# Nanobody Recognition of a Cytophagales SUKH Protein

The target was a SUKH superfamily protein from Cytophagales.

Target sequence: MDKTWLEPWGVVSESQKAAIKNQLQAEITLYHPLFEEQLEPIGRSFASDDVLFLREGGKLAVVHLTWSGPGDDEYPLTEFFSTWSEFASKKMALDNLSY

Starting nanobody, numbered sequentially rather than by an antibody scheme: QVQLAETGGGLVQPGGARTLSCAASESISSFDAMGWYRQAPGKPRELVAEILNDGTTYYGDSLKGRFTISRDNAANTVNLQMNNLAPEDTALYYCNADRFLRYGIHTYWGQGTQVTVSS

Here is the predicted structure of the unmutated complex.
């Protein structure tokens, strides 16, 4: 997927994907909206702990990983986007302006 | 403070070759991964190559097998051998290094070295 990234957002490396997947598994609990979802990390902010995940059907989620133990129905904080364009305009562009 | 320094950039003719080196202020074995990224004018930064502490390597899809990443423990560098260079390889090349800490992924970046391929 050849997406246009704005700093501080960028692509994840293969080793970063592995670390992120392991941590996501540690934080997501039964009560979280993403429980049992198949998620693929496709980008991250290099200025925060935010990770962009590809969900089924081309949908997206930004997860603010805590790098801590298990969360709950609220944590890790998650923002949902239906399309790349929605993520880009509502999250990435705003992060870029404040970067 | 971790410092990464890229060398080996410059002007090169199409079809030419060039080796980039990334020297680190700490042992390269202290990082979980090191790699090379590049950013061409008007384009996003993209992964070129990554080498893990165990020697596993990954390459970006656009390289067509022309680039090789390697570790030189004696020199304490991570090197990128670039062959059969073309104008589309013109970019600012950045070295990076990752530590996978209990509290997050800590990524260090070099300042970049320019590679310019022109006929």

Every structure and outcome here came from computational prediction, and none from a laboratory measurement.

## CDR3 against the target's Arg44, Phe46 and Trp67

Round 1 made the substitutions Y103F+T107N, which ranked far worse than the starting design, the first baseline. In the binder's CDR3 loop, Thr107 had hydrogen-bonded to the target's Arg44 and rested against its Phe46, while Tyr103 had only grazed target Trp67. The variant could not be placed reliably on the target. Trading a branched threonine for an amide may have spoiled the fit, but the loss of the tyrosine hydroxyl could also have contributed.

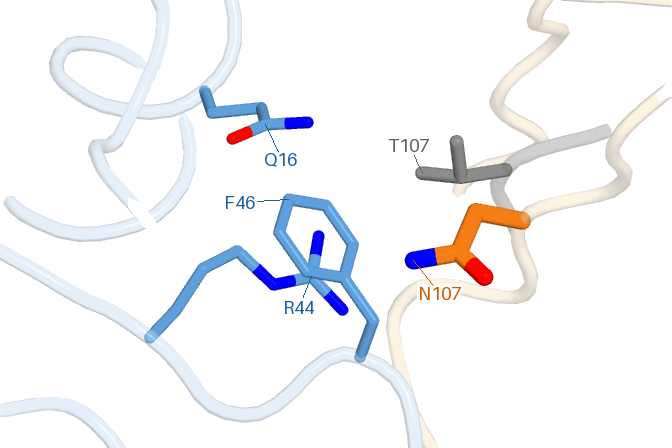
T107N is shown near target Gln16, Arg44 and Phe46, with the old side chain in gray, the new one in orange and the target's residues in blue. The close-ups each come from a single predicted structure, whose polar contacts are dashed; the text follows the consensus of the predictions, so the two can differ.

In round 2, R102S+G104Y was predicted to impair binding severely. The binder's Arg102 and Gly104 had both lain at the fringe of target Trp67, and no dependable binding geometry emerged without them. The pair removed a positive charge and put a large ring where there had been no side chain, two effects that this round could not separate.

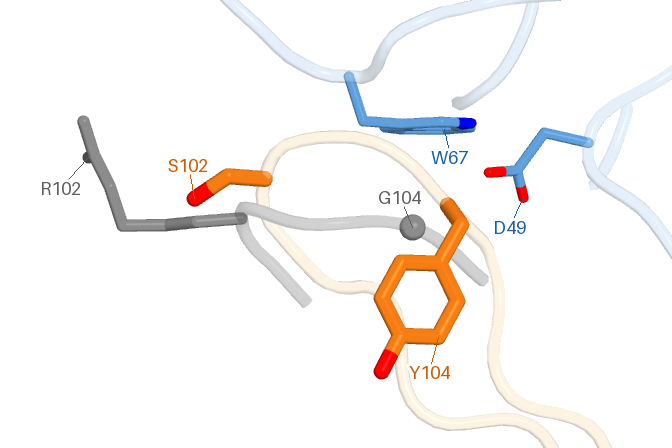
R102S+G104Y is laid onto the earlier design's pose beside target Asp49 and Trp67.

Round 3, Y103G+T107D, was computed to be unfavorable. The binder's Asp107 formed a salt bridge with target Arg44 and stayed against Phe46, while Gly103, like the tyrosine before it, only brushed target Trp67. Elsewhere, the framework's Pro44 and Trp109 lost their packing against target Trp5 and Phe46, respectively. The new charge pair looked attractive, but it may have been outweighed by a looser loop or a shift in how the binder sat.

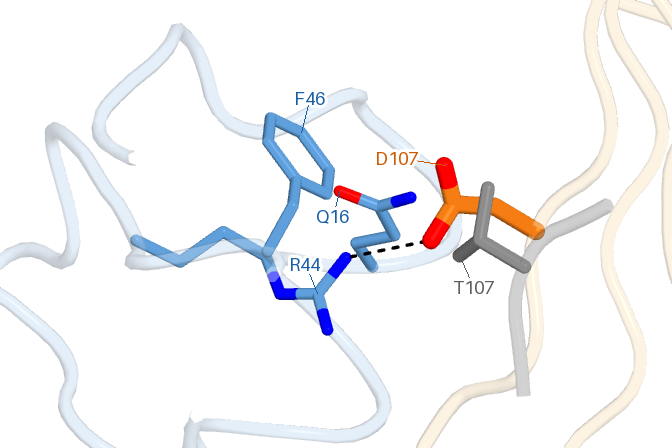
T107D is shown with target Gln16, Arg44 and Phe46.

F100T+I105Y, in round 4, was predicted to destabilize the complex greatly. The binder's Phe100 had covered Ser15, Gln16 and Ala19 on a target helix, and its Ile105 had nestled among target Gln16, Ile20, Arg44 and Trp67. The variant had no convincing placement. Threonine probably covered too little of the helix, or tyrosine was too bulky for the isoleucine's site, or both. The starting design remained the baseline.

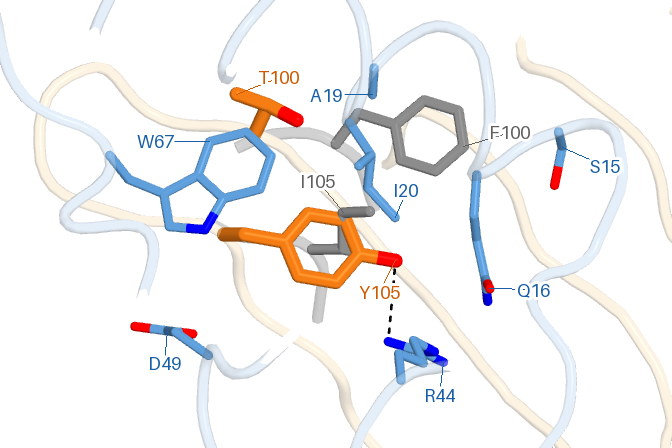
F100T+I105Y is shown among target Ser15, Gln16, Ala19, Ile20, Arg44 and Trp67.

## The target helix around Glu14, Ser15 and Gln16

Round 5 introduced L52V+Y58H in CDR2, a pair that was predicted to improve binding and became the baseline. The binder's Leu52 had packed against target Ser15, which the shorter valine scarcely reached. His58 lay against target Glu14, as Tyr58 had. A smaller, more polar ring that can carry a positive charge may suit that acidic neighbor, although no salt bridge was modelled and this round alone could not assign the credit.

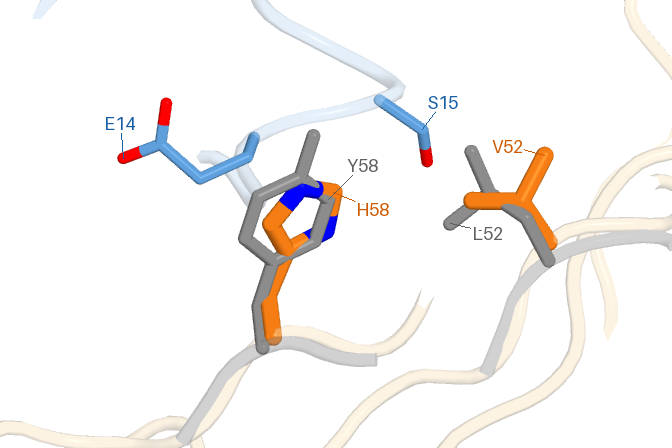
L52V+Y58H is shown beside target Glu14 and Ser15.

In round 6, N96I+D98L was computed to be favorable and was carried forward. In CDR3, Leu98 kept the aspartate's packing against target Gln16 but gave up its hydrogen bond, and position 96 exchanged a glancing contact with Gln16 for one with target Phe46.

The changes spread further. The framework's Tyr37 gained hydrogen bonds to target Gln16 and the backbone of target Val11, and the binder's Glu50 settled against target Ser13, while its Ile105 lost packing with target Gln16 and Ala19. Gln16 thus acquired a different polar partner. The complex may have benefited from no longer burying an aspartate's charge, though neither substitution was tested alone.

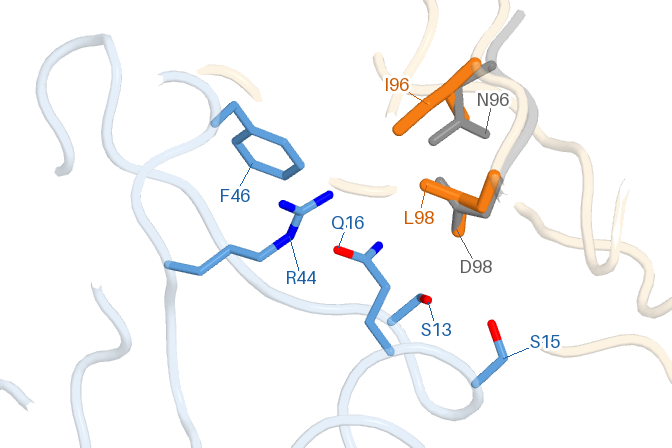
N96I+D98L is shown with target Ser13, Ser15, Gln16, Arg44 and Phe46.

Round 7 combined F31L+H58Y and ranked worse than the baseline. Position 31, in CDR1, had no lasting contact with the target as either residue, and the restored Tyr58 still lay against target Glu14. However, the binder's Glu50 lost its packing against target Ser13 and a hydrogen bond to the Glu14 backbone, and its Pro44 parted from target Thr4. The larger ring may have disturbed its neighbors, but an indirect effect of Leu31 could not be excluded.

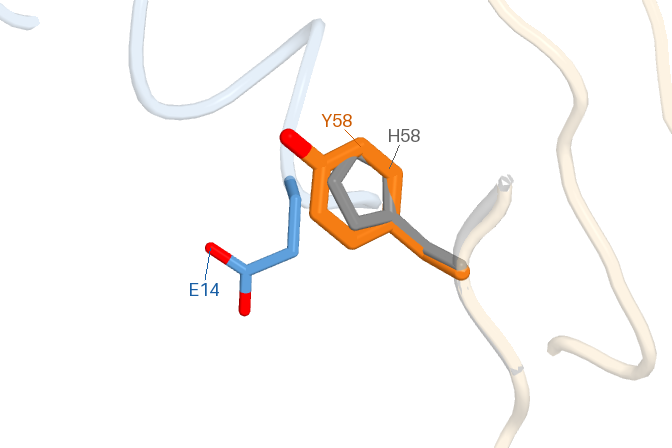
H58Y is shown next to target Glu14.

The L98Q+F100E pair of round 8 was predicted to diminish binding sharply. The binder's Leu98 and Phe100 had laid nonpolar surface over target Gln16, with the ring extending to Ser15 and Ala19. With polar replacements, no trustworthy arrangement of the complex was found. This suggested that the helix, despite its serine and glutamine, was better matched here by hydrophobic cover than by groups that are costly to withdraw from water.

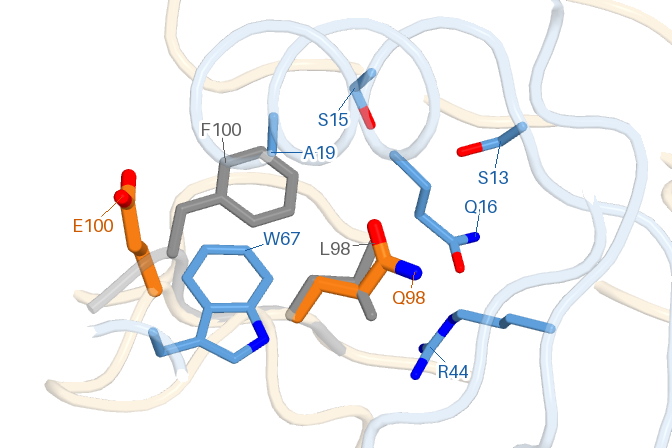
L98Q+F100E is laid onto the earlier design's pose near target Ser13, Ser15, Gln16 and Ala19.

Round 9 made the single substitution F100Y, which was predicted to boost binding and joined the baseline. The binder's Tyr100 retained the ring's packing across target Ser15, Gln16 and Ala19, and added hydrogen bonds to Ser15 and the backbone of Gln16. The binder's Glu50 lost its bond to the backbone of target Glu14. The exchange probably paid because tyrosine supplied a polar group without sacrificing aromatic surface.

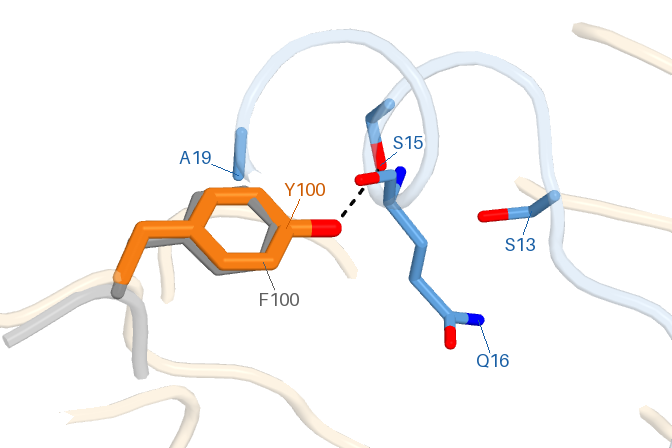
F100Y is shown against target Ser13, Ser15, Gln16 and Ala19.

## CDR2 and CDR3, from the helix to the rim

N53D, in round 10, was computed to be unfavorable. Neither asparagine nor aspartate at this CDR2 position kept a steady contact with the target, and the binder's Glu50 even regained its bond to the backbone of target Glu14. The contacts did not explain the result. One possibility was longer-range repulsion between the added negative charge and an acidic target.

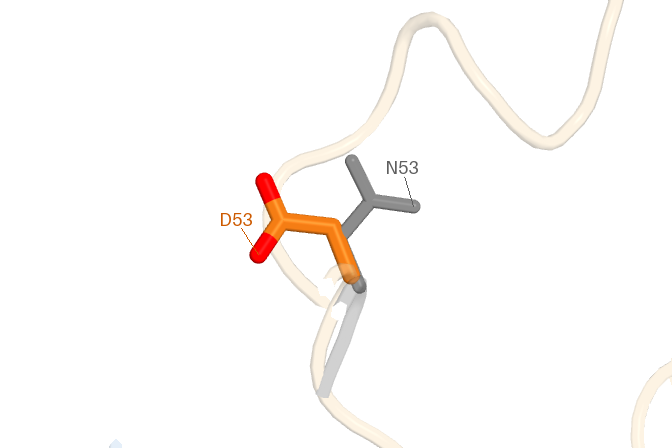
N53D is shown with no target residue close enough to be drawn.

Round 11 tested R102T+G104S, which ranked far below the baseline. Both CDR3 positions remained in marginal contact with target Trp67, and Ser104 also came just within reach of target Asp49. Such small differences did not account for so large a penalty. The cause may have lain in the loop's own shape, since glycine permits backbone angles that other residues resist, or in the loss of the arginine's charge.

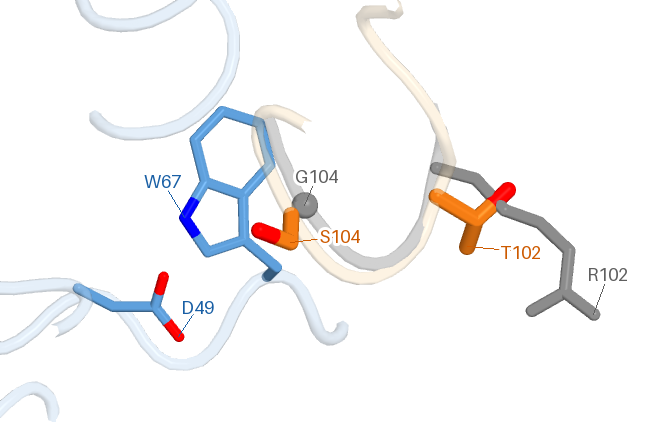
R102T+G104S is shown near target Asp49 and Trp67.

In round 12, Y103L+G104V was predicted to destabilize the complex severely. The binder's Tyr103 and Gly104 had only skimmed target Trp67, yet the variant could not be positioned with confidence. Valine branches close to the backbone and would be an awkward substitute for glycine in a tight turn, although removal of the neighboring aromatic ring may also have mattered.

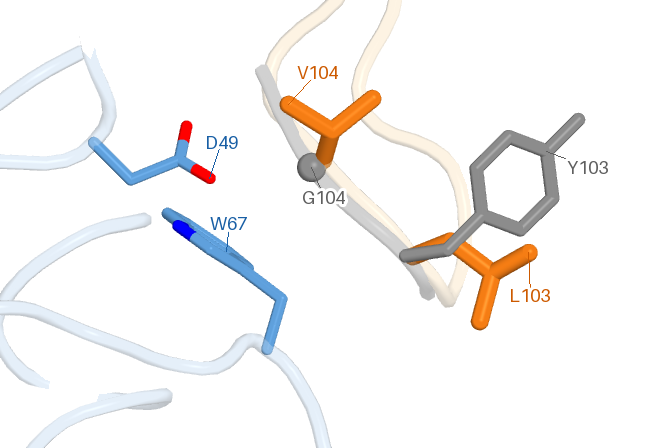
Y103L+G104V is shown beside target Asp49 and Trp67.

Round 13 made H58Y alone, and the reversion was predicted to impair binding. Either ring rested against target Glu14, but with tyrosine the binder's Glu50 again lost its packing against target Ser13, as in round 7. This isolated a preference for histidine over tyrosine at position 58. It also suggested that part of histidine's value lay in letting Glu50 sit well.

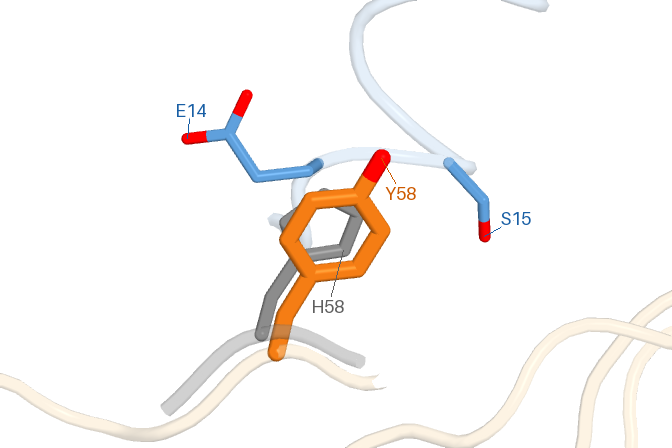
H58Y is shown with target Glu14 and Ser15.

H58K+R102M, in round 14, was computed to be highly unfavorable. The binder's His58 had lain against target Glu14 and its Arg102 at the edge of target Trp67, whereas the variant had no well-defined binding mode. Lysine might have been expected to pair with the glutamate, but a positive charge at position 58 was not sufficient in this combination. Loss of either the ring or the arginine could have been responsible.

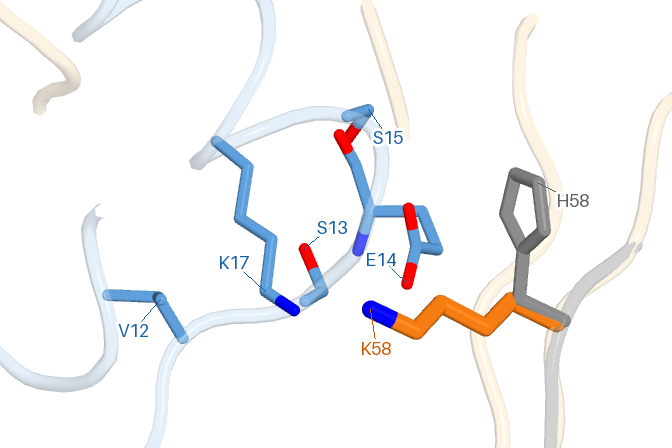
H58K is laid onto the earlier design's pose near target Val12, Ser13, Glu14, Ser15 and Lys17.

Round 15, E50D+L98T, ranked much worse. The binder's Glu50 had hydrogen-bonded to target Ser13, Ser15 and the Ser15 backbone while packing against both serines, and its Leu98 had leaned on target Gln16. No reliable complex was obtained. A carboxylate suits the hydroxyls and exposed backbone amides at the start of a helix, and aspartate, one carbon shorter, may have failed to reach them. Threonine also offered less nonpolar surface than leucine.

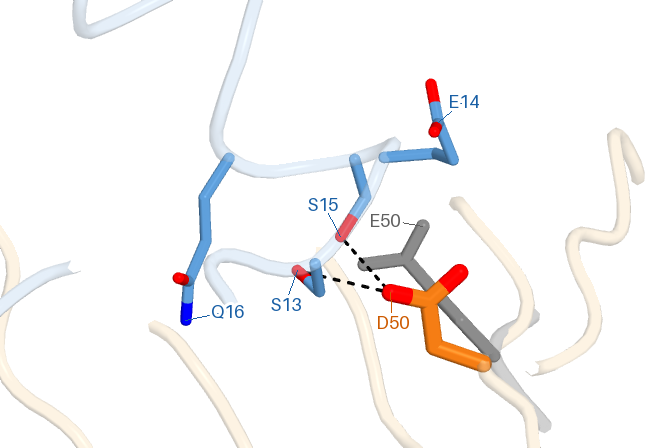
E50D is shown beside target Ser13, Glu14, Ser15 and Gln16.

## The CDR3 tip between the target's Ala19 and Trp67

In round 16, G104N alone was predicted to diminish binding greatly. The binder's Asn104 packed against target Trp67, which glycine had hardly touched, so the penalty came despite closer contact. The likeliest inference was that the loop needed glycine's backbone freedom or small size more than it needed extra surface against the tryptophan.

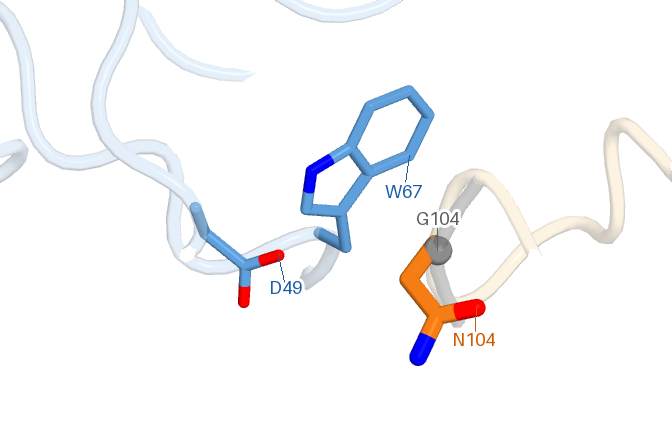
G104N is shown with target Asp49 and Trp67.

Round 17 tested G104Y by itself, and it too was computed to be strongly unfavorable. Glycine's light contact with target Trp67 gave way to a complex too uncertain to interpret. Tyrosine at this binder position was therefore damaging without the R102S that had accompanied it in round 2. A nearby tryptophan did not make this a good site for an aromatic ring.

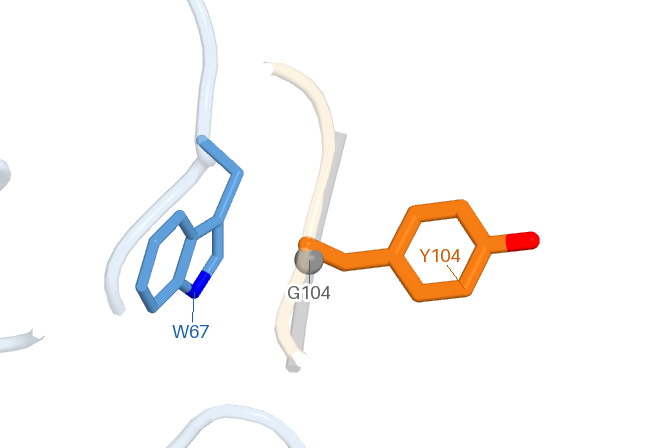
G104Y is shown next to target Trp67.

G104P+I105A, in round 18, was predicted to impair binding heavily. In the baseline, the binder's Ile105 packed against target Ile20 and Trp67, with Gly104 just touching the latter. The variant found no credible seat on the target. Proline would have restricted the backbone and alanine would have removed most of a hydrophobic contact, so either could have caused the decline.

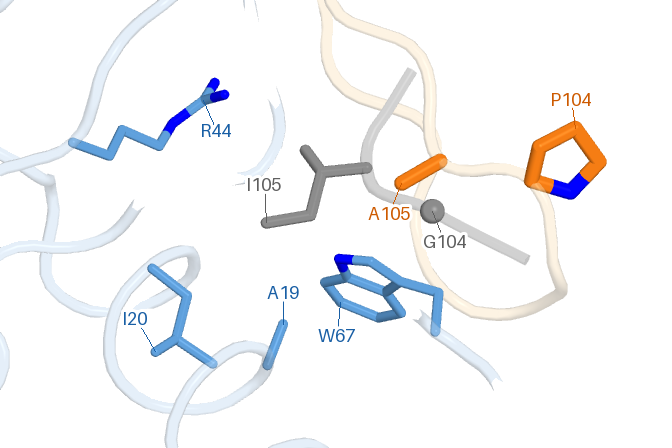
G104P+I105A is laid onto the earlier design's pose among target Ala19, Ile20, Arg44 and Trp67.

Round 19 introduced Y100V+L101T and ranked far worse than the baseline. The binder's Val100 reached only target Ala19, losing the tyrosine's hydrogen bonds and packing at Ser15 and Gln16. Position 101 stayed at the margin of target Trp67. The binder's Ile105 gained packing with target Ala19 and Arg44, and its Glu50 bonded to the backbone of target Glu14, but these did not compensate. The missing ring was the more evident explanation, although L101T was not tested separately.

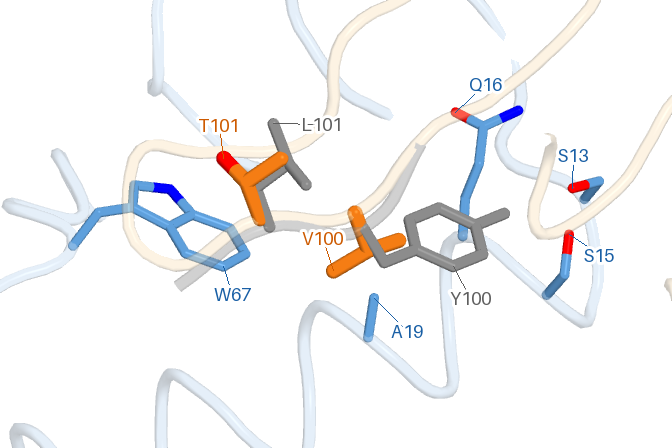
Y100V+L101T is shown with target Ser13, Ser15, Gln16, Ala19 and Trp67.

## The interface as a whole

The best design was the baseline established in round 9. It carried L52V+Y58H+N96I+D98L+F100Y, ranked far better than the start, and had a confidently predicted interface.

Final sequence: QVQLAETGGGLVQPGGARTLSCAASESISSFDAMGWYRQAPGKPRELVAEIVNDGTTHYGDSLKGRFTISRDNAANTVNLQMNNLAPEDTALYYCIALRYLRYGIHTYWGQGTQVTVSS

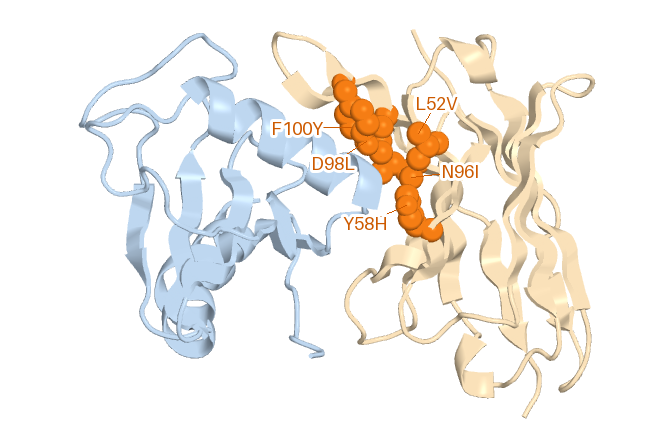
The whole final complex is shown with the target in pale blue, the binder in pale orange and the side chains that differ from the start as orange spheres.

The predictions favored a binder that combined close packing with well-placed hydrogen bonds along the target's Ser13 to Ala19. On the binder, that meant a glutamate at 50 to reach the two serines, histidine rather than tyrosine at 58 beside Glu14, and tyrosine at 100 over Ser15, Gln16 and Ala19. Nonpolar residues at 96 and 98 were favored as a pair, with the framework's Tyr37 supplying a hydrogen bond to target Gln16.

Further along CDR3, the favored design kept glycine at 104, a branched hydrophobic residue at 105 against target Ile20 and Trp67, and threonine at 107 against target Arg44 and Phe46, though the last two were only varied in pairs. The framework's Pro44, Arg45, Leu47 and Trp109 met target Trp5, Glu7, Ser13 and Phe46, respectively, and were never varied.

The clearest thing to avoid in the binder was replacing Gly104, since every variant that did so was predicted to bind far worse. The predictions also disfavored aspartate at 53 and, on the less certain evidence of paired substitutions, shortening Glu50, making position 98 polar, removing the ring at 100, or replacing Arg102 or Tyr103. They favored an added contact when the existing packing on the helix, and apparently the shape of CDR3, were largely preserved.